# Interface edits to a minibinder against a bacterial TIGR02757 family protein

A loop phenylalanine, next to an arginine, marks the site addressed here on a bacterial TIGR02757 family protein. The binder is an 81-residue minibinder. All structures and binding effects are computed with a model, not measured.

Target sequence: MKANKNKLDSLYKKYNKKSLVTPDPLQFLYNYPDLKDREIAGLIAACFAYGNVKQIIKTVGFILSKMDGPYSFLMSGGGKEFNKTFKGFKYRFTTEEQLVNFLTAIKNTIKKYGSLQNCFLVCYDERHLNIEEALRGFARELRSYGPVGTLVPDPDKKSALKRLNLFLRWMVRKDEVDPGGWDKINPAKLIVPLDVHMHRLARMLGLTARNQADMKTAVEISASFAVFCKHDPIKYDFCITRFGIRDDMDKAEIEK

Starting binder: MRVELTEEHKEFLKMLDDALFKFKASKDTIEAIDAVMDNAFVENATKEQQLKALKRLEKELRKDFPEYAKRIKALIKIVES

Backbone model:
Amino acid sequence: MKANKNKLDSLYKKYNKKSLVTPDPLQFLYNYPDLKDREIAGLIAACFAYGNVKQIIKTVGFILSKMDGPYSFLMSGGGKEFNKTFKGFKYRFTTEEQLVNFLTAIKNTIKKYGSLQNCFLVCYDERHLNIEEALRGFARELRSYGPVGTLVPDPDKKSALKRLNLFLRWMVRKDEVDPGGWDKINPAKLIVPLDVHMHRLARMLGLTARNQADMKTAVEISASFAVFCKHDPIKYDFCITRFGIRDDMDKAEIEK
Amino acid sequence: MRVELTEEHKEFLKMLDDALFKFKASKDTIEAIDAVMDNAFVENATKEQQLKALKRLEKELRKDFPEYAKRIKALIKIVES
Repeated sequence: MKANKNKLDSLYKKYNKKSLVTPDPLQFLYNYPDLKDREIAGLIAACFAYGNVKQIIKTVGFILSKMDGPYSFLMSGGGKEFNKTFKGFKYRFTTEEQLVNFLTAIKNTIKKYGSLQNCFLVCYDERHLNIEEALRGFARELRSYGPVGTLVPDPDKKSALKRLNLFLRWMVRKDEVDPGGWDKINPAKLIVPLDVHMHRLARMLGLTARNQADMKTAVEISASFAVFCKHDPIKYDFCITRFGIRDDMDKAEIEK
Repeated sequence: MRVELTEEHKEFLKMLDDALFKFKASKDTIEAIDAVMDNAFVENATKEQQLKALKRLEKELRKDFPEYAKRIKALIKIVES
């Protein structure tokens, strides 16, 4: 049941297909060929990516449908327009106030740094092993403009920052599935978007012996993937995790 | 007299919500977590409503997710106190 390069590469070739994305919040990024819009849509989609995928897609679709281009909407509007547009919004623990504060944080971040990528680059250092410090700096900046609840994870906890690592996978990697556009960040530095499902798969594949699905485990799993693909270790994330989300995929195929 | 969740409790419930979907939990289990996530901790929910939703969720988790059921039971005790 151990992972090997040939098996992982075969899964990548078979299942790293755009046609296998839907239903997945990643699908929204394909609607935004302009990077200024795509990075905003991507951050929204990733931060809401918890729970039932059908509910995630309904909620993210609703939010984006209220915008005539995410960049234009955020830069031309302010708190009053955001409050009016999203009056009565609620998704799980995320309130109208938290959504408005989140949109304000994105707007102010883009105003301050020129783009979300530029904000991420403030703490990004090619000399670092991975993007962990850059992720934490990015989350810290987004949280600095007002309370966002759990929509943006707390950068000072030991959590794997799954939703932010998912956002980075989408924006940094460019292949048939991941649309890319953040070309100033090295894909070799990415960290696997680790949740309990990926953690179970990783233990089954022999990529980690750790029992906690925390940042340390996410880094260990990413290093294990790098044994099979040094320059793009996170390329295997989509194809491996896809069978847990799609009912039509056979889990026995990955175990072989 | 509703109880406010800590950020840690919210993160646990968000993790559980995602996990139950990905592990293909039964429809009854999904409905139980939905009731907690959507209804039990809104501004006008009562402590009784919180406990009802959490106890339903704990019960549904026992068979297939006993470790998560234990963590929900601990949360129930916090809400009861």

The starting binder surrounds target F93 and R92 with two helices and nearby loops, while helix 1 extends from target T150 toward V196 and R200. Edited residues always belong to the binder, and their contact partners to the target.

Step 1. D17T/D18Y/M37F alters helix 1 residues D17, which touches target G51 and pairs with R92, and D18, near target D195, plus helix 2 residue M37, against target R92 and F93. Should these edits be made, predicted recognition deteriorates sharply. No reliable pose emerges, so the cause is unresolved.

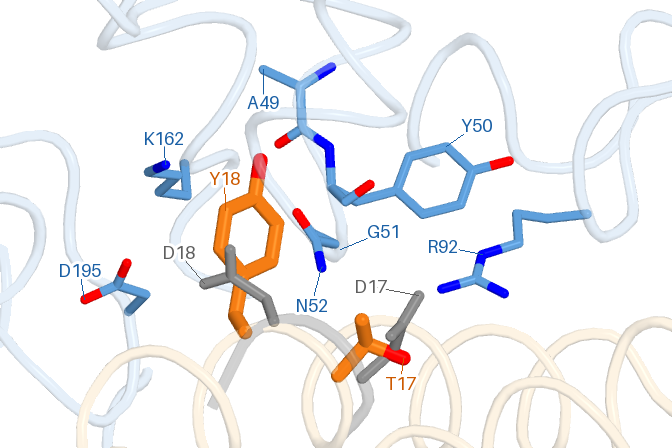
D18Y and D17T are overlaid on the earlier pose near target G51, R92 and D195, with old side chains gray, new ones orange and target residues blue. In every panel, a dashed line is a polar contact in that particular model; the description keeps to bonds found in a majority of the models.

Step 2. E11L/D18E replaces E11 of helix 1, which touches target T150 and forms a salt bridge with R163, and lengthens the acid near target D195. With this pair, predicted affinity falls steeply. The binder cannot be placed with confidence, and neither edit can be singled out.

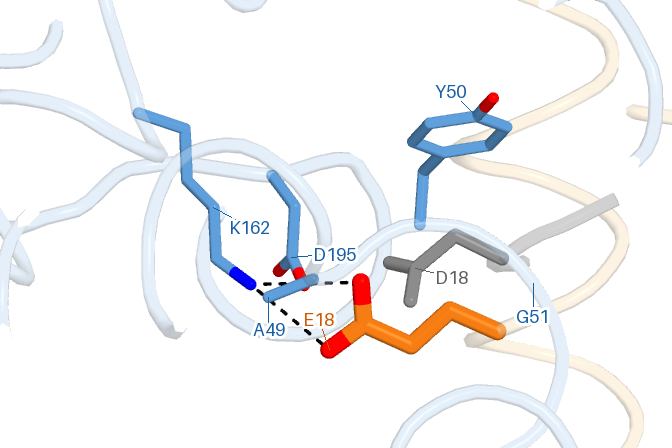
D18E is shown near target G51, K162 and D195.

Step 3. E11Y/K24M changes two salt-bridging residues: E11, paired with target R163, and loop residue K24, paired with target D247. Placed in the current lead, still the starting design, the edits shift modelled binding very unfavorably. The pose becomes uncertain, perhaps because these charge pairs help to orient the binder.

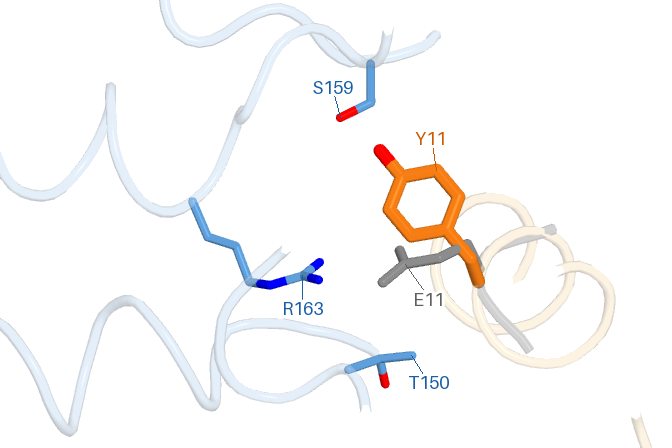
E11Y is shown with target T150, S159 and R163.

Step 4. K10R/E11A/L13S affects helix 1, where K10 touches target F93 and T150, E11 meets T150 and R163, and L13 rests on F93. The prediction reads as a large loss for binding. No dependable pose remains, although reduced nonpolar cover for target F93 is one plausible contributor.

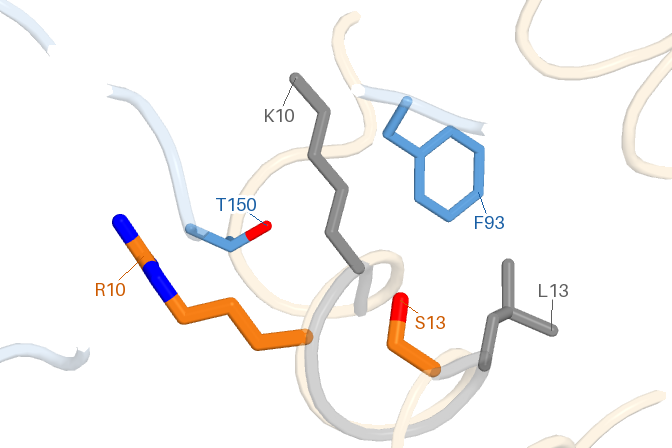
L13S and K10R are overlaid on the earlier pose beside target F93 and T150.

Step 5. E7D/D17E/K22A also lies in helix 1. E7 grazes target G149 and T150, D17 meets target G51 and R92, and K22 touches target H197 and pairs with D195 close to the like-charged K162. Should the set be introduced, recognition is expected to improve, and it becomes the current lead. D7 packs against target T150, E17 keeps both partners, and A22 retains target H197. Relief of repulsion from target K162 may outweigh the lost salt bridge, but the edits are not separated.

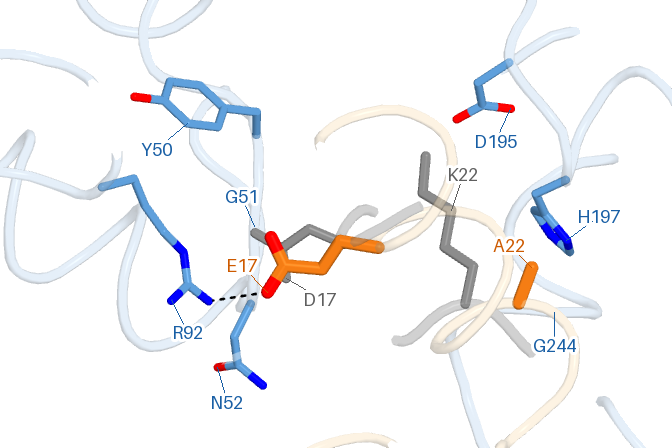
K22A and D17E are shown with target G51, R92, D195 and H197.

Step 6. K10Y/F21K/M37F replaces K10 and M37, both against target F93, and F21 of helix 1, which lies on target G51 and N52. With these edits, computed affinity drops heavily, and no trustworthy pose results. Both variants carrying M37F fare badly, which suggests crowding without isolating it.

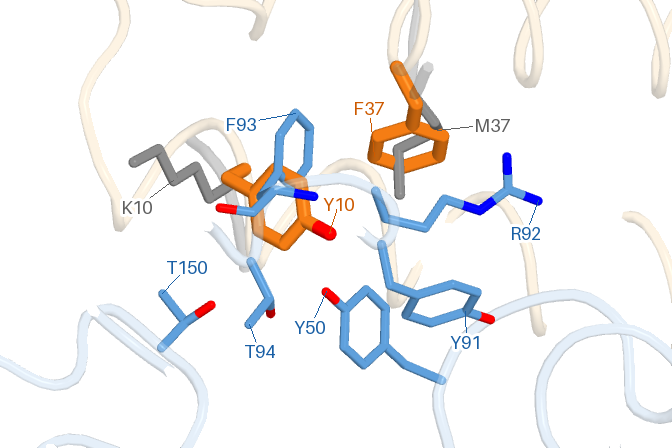
M37F and K10Y are overlaid on the earlier pose around target R92, F93 and T150.

Step 7. D18E alone extends a residue that now only brushes target G51. Placed in the current lead, it leaves predicted binding about where it was and is not kept. E18 contacts target D195 and hydrogen-bonds to the V196 backbone, gains that repulsion from D195 may cancel.

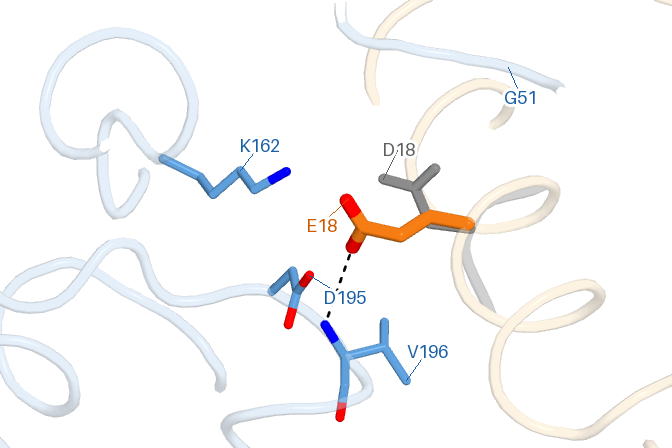
D18E is shown with target K162, D195 and V196.

Step 8. K14I/D18E/M37A repeats that extension, trims M37 beside target R92 and F93, and replaces K14 of helix 1, which touches target Y50, hydrogen-bonds to T150 and sits near the positive R163. The result is a predicted gain for binding, and all three edits are carried forward. I14 packs among target Y50, F93 and T150, E18 touches target V196, and A37 keeps the methionine's partners. Trading a repelled charge for nonpolar packing probably helps, though the contributions cannot be apportioned.

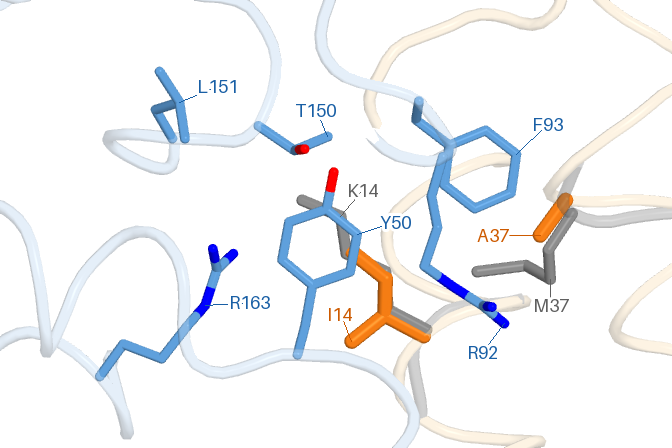
K14I and M37A are shown with target Y50, R92, F93, T150 and R163.

Step 9. F12Y/I14E/V42D changes F12 of helix 1, which has no stable target contact, I14, against target Y50, F93 and T150, and loop residue V42, against target K90. Should these edits be made, modelled recognition deteriorates greatly. Y12 stays uninvolved and D42 only skims target K90, while E14 keeps its neighbors and adds a hydrogen bond to target T150 and a salt bridge with R163. Removing water from a carboxylate beside aromatic rings may cost more than those bonds return.

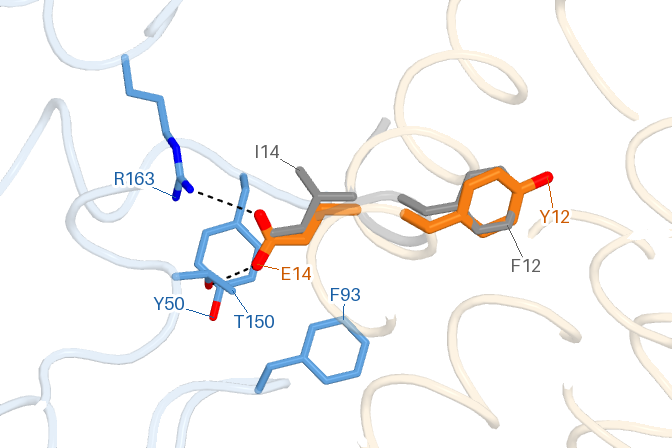
I14E and F12Y are shown with target Y50, F93, T150 and R163.

Step 10. E17F/D38S replaces two acids paired with target R92, of which D38, in helix 2, also makes a backbone hydrogen bond to target K90. With both edits, predicted affinity falls far. F17 packs against target G51 and R92, and S38 hydrogen-bonds to that arginine. Neutral contacts appear to be poor substitutes for the two salt bridges.

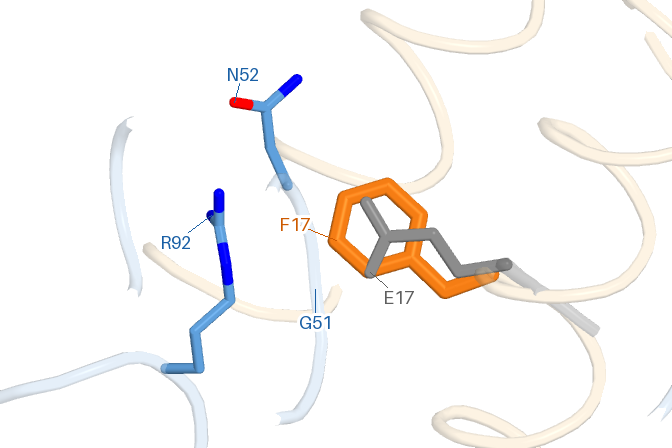
E17F is shown with target G51, N52 and R92.

Step 11. I33M changes a helix 2 residue in marginal contact with target R92. Placed in the current lead, it shifts computed binding favorably and is retained. M33 lightly touches target R92 and F93, and binder E18 gains a hydrogen bond to the target V196 backbone. The gain belongs to this edit, but these small contact changes do not clearly explain it.

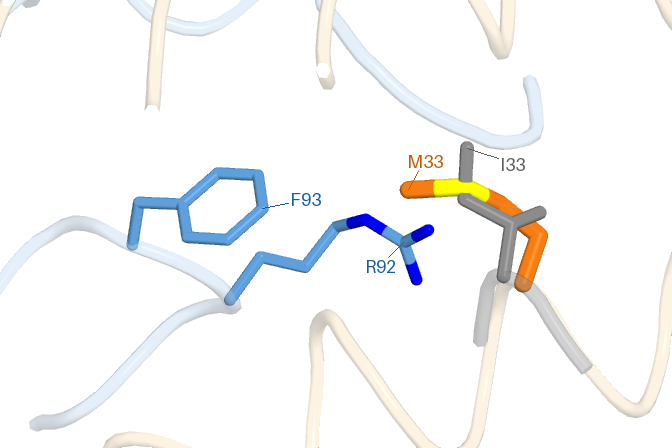
I33M is shown beside target R92 and F93.

Step 12. F21Y adds a hydroxyl to the ring lying on target G51 and N52. In the prediction this is essentially neutral for binding, and F21 stays. Y21 keeps only the contact with target N52, suggesting some latitude in how the ring sits.

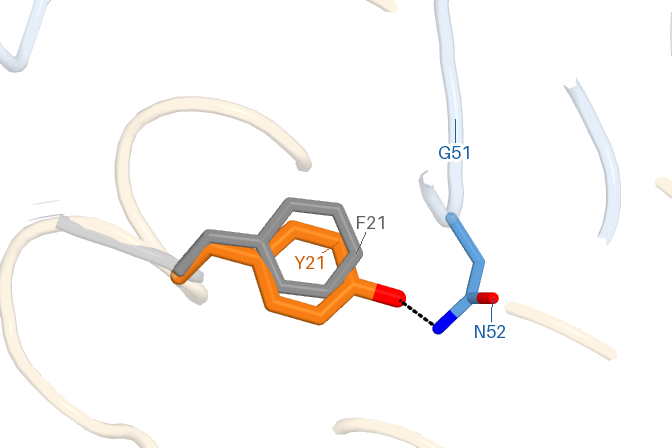
F21Y is shown beside target G51 and N52.

Step 13. I14E/E18D/F21K alters I14 at target Y50, F93 and T150, E18 at target V196, and F21 at target G51 and N52. Should all three be made, predicted recognition deteriorates severely. E14 again pairs with target R163, and K21 hydrogen-bonds to the target G51 backbone but leaves N52. D18 loses target V196 while remaining near the negative D195. A second large loss involving I14E points toward a nonpolar preference there, although the shorter acid could also contribute.

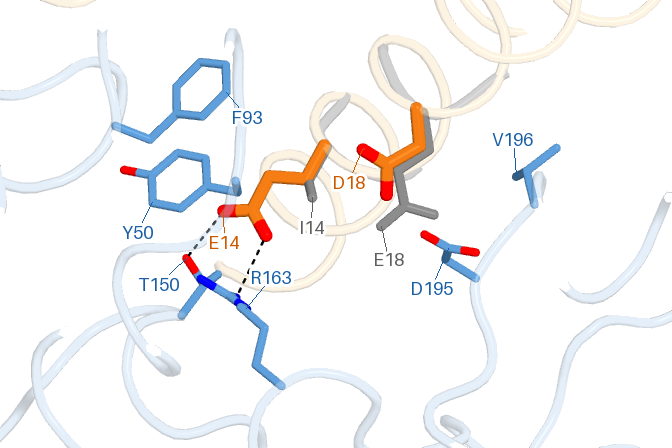
I14E and E18D are shown with target Y50, F93, R163, D195 and V196.

Step 14. M33V/V42D changes two peripheral residues, M33 at the edge of target R92 and F93, and V42, now just brushing target K90. With this pair, modelled affinity falls sharply. V33 has no lasting contact and D42 remains marginal, while binder E18 loses target V196 and binder A37 loses target R92. Valine's low helix propensity or the new loop charge may disturb how the binder sits.

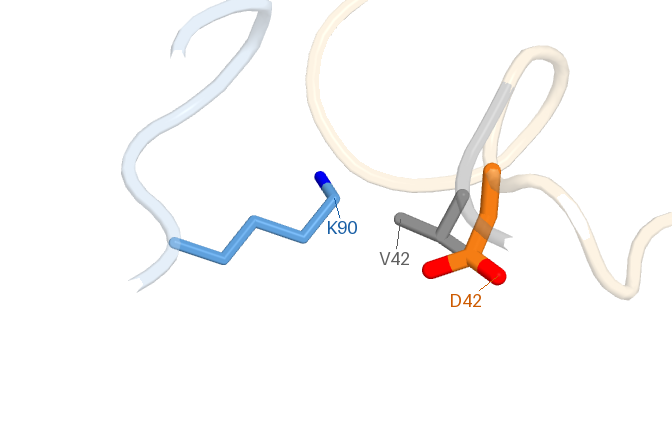
V42D is shown near target K90.

Step 15. E11L/V42A replaces E11, which now touches target T150 without pairing with R163, and shortens V42 near target K90. Placed in the current lead, the pair shifts predicted binding favorably and is adopted. L11 packs against target T150 and P153, binder E8 gains contact with target K157, and A42 stays marginal. Leucine plausibly suits the nonpolar proline ring. E11L also accompanies the large loss in step 2, so the companion edit or the surrounding interface appears to matter.

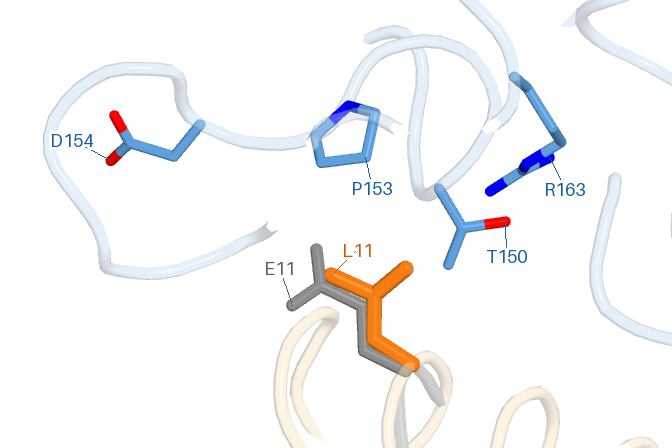
E11L is shown with target T150, P153 and R163.

Step 16. F23Q/A37D changes F23, against target R200 at the end of helix 1, and A37, against target R92 and F93. This amounts to a major loss in computed binding. Q23 hardly reaches target R200, and D37 gains a salt bridge with target R92 but loses F93. The added charge pair apparently cannot repay the lost packing.

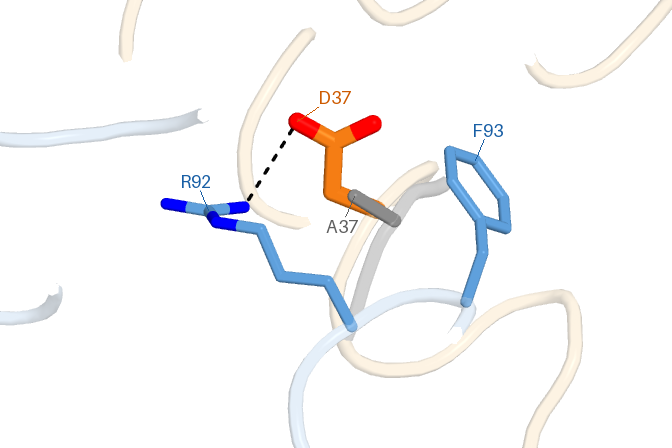
A37D is shown beside target R92 and F93.

Step 17. F21Y returns in the updated lead, where F21 still rests on target G51 and N52. Should it be made, recognition is expected to continue largely unaltered, and the lead is unchanged. Y21 again keeps only target N52, so the hydroxyl seems to offer no net benefit.

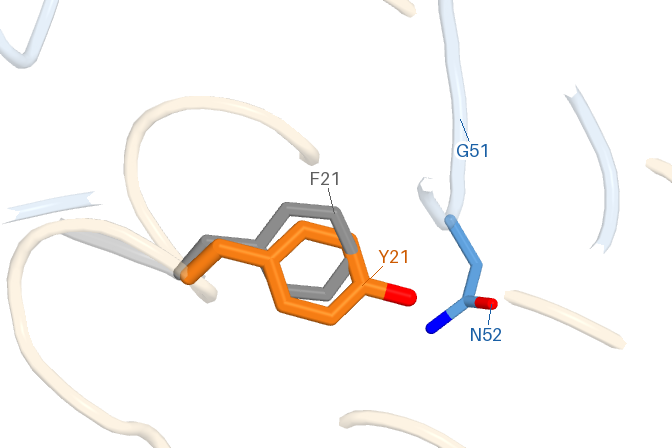
F21Y is shown with target G51 and N52.

Step 18. L11R/F23Y/D38K alters L11 at target T150 and P153, F23 at target R200, and D38, paired with target R92. With these edits, predicted affinity falls, and they are not kept. Y23 preserves its contact, but R11 merely grazes target T150 and K38 loses the salt bridge. Lost packing and positive charges near the target's arginines are likely causes.

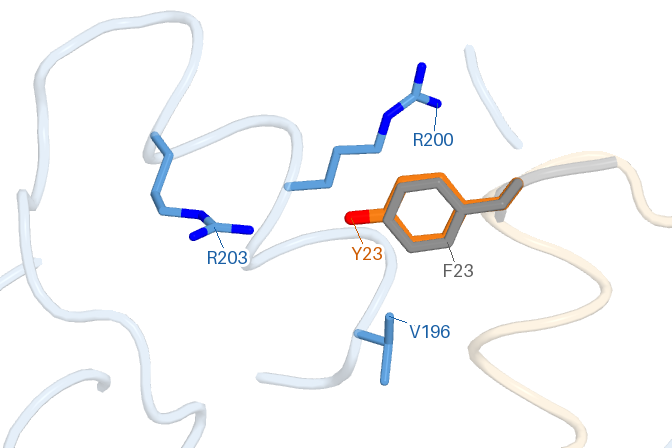
F23Y is shown with target V196, R200 and R203.

The best design overall comes from step 15 and carries E7D/E11L/K14I/D17E/D18E/K22A/I33M/M37A/V42A. Its interface is modelled with confidence, and its predicted binding is far better than that of the start.

Final binder: MRVELTDEHKLFLIMLEEALFAFKASKDTIEAMDAVADNAFAENATKEQQLKALKRLEKELRKDFPEYAKRIKALIKIVES

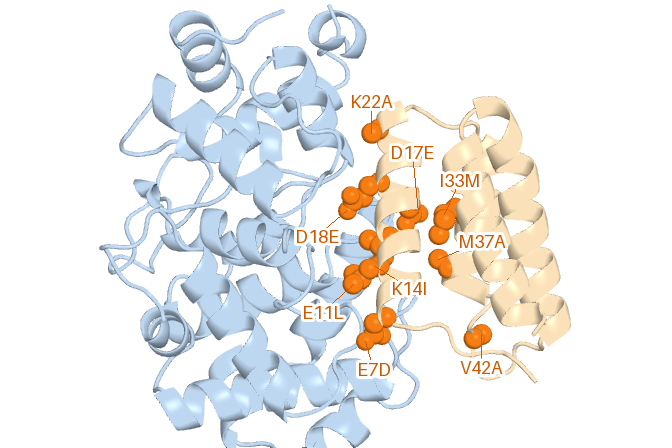
The final complex is shown with the target pale blue, the binder pale orange and side chains that differ from the start as orange spheres.

The predictions favor a binder that encloses target F93 with largely nonpolar packing, here from K10, L13, I14, A37 and F41, and meets target R92 with acids at positions 17, 34 and 38. The favored combinations have aliphatic side chains at binder positions 11 and 14, facing target P153, T150 and Y50, and alanines at 22 and 37. Methionine at 33 is the only gain isolated by a single edit. Further along helix 1, binder M15, E18 and A19 cover target V196, with glutamate long enough to reach its backbone. Either phenylalanine or tyrosine suits position 21, and an aromatic ring at 23 maintains contact with target R200.

On the evidence of combined edits, the predictions disfavor removing the acids at binder positions 17 and 38, introducing acids at 14, 37 or 42, placing arginine at 11, or putting a bulky ring at 37. An extra salt bridge appears to be a poor trade where the target offers a nonpolar surface.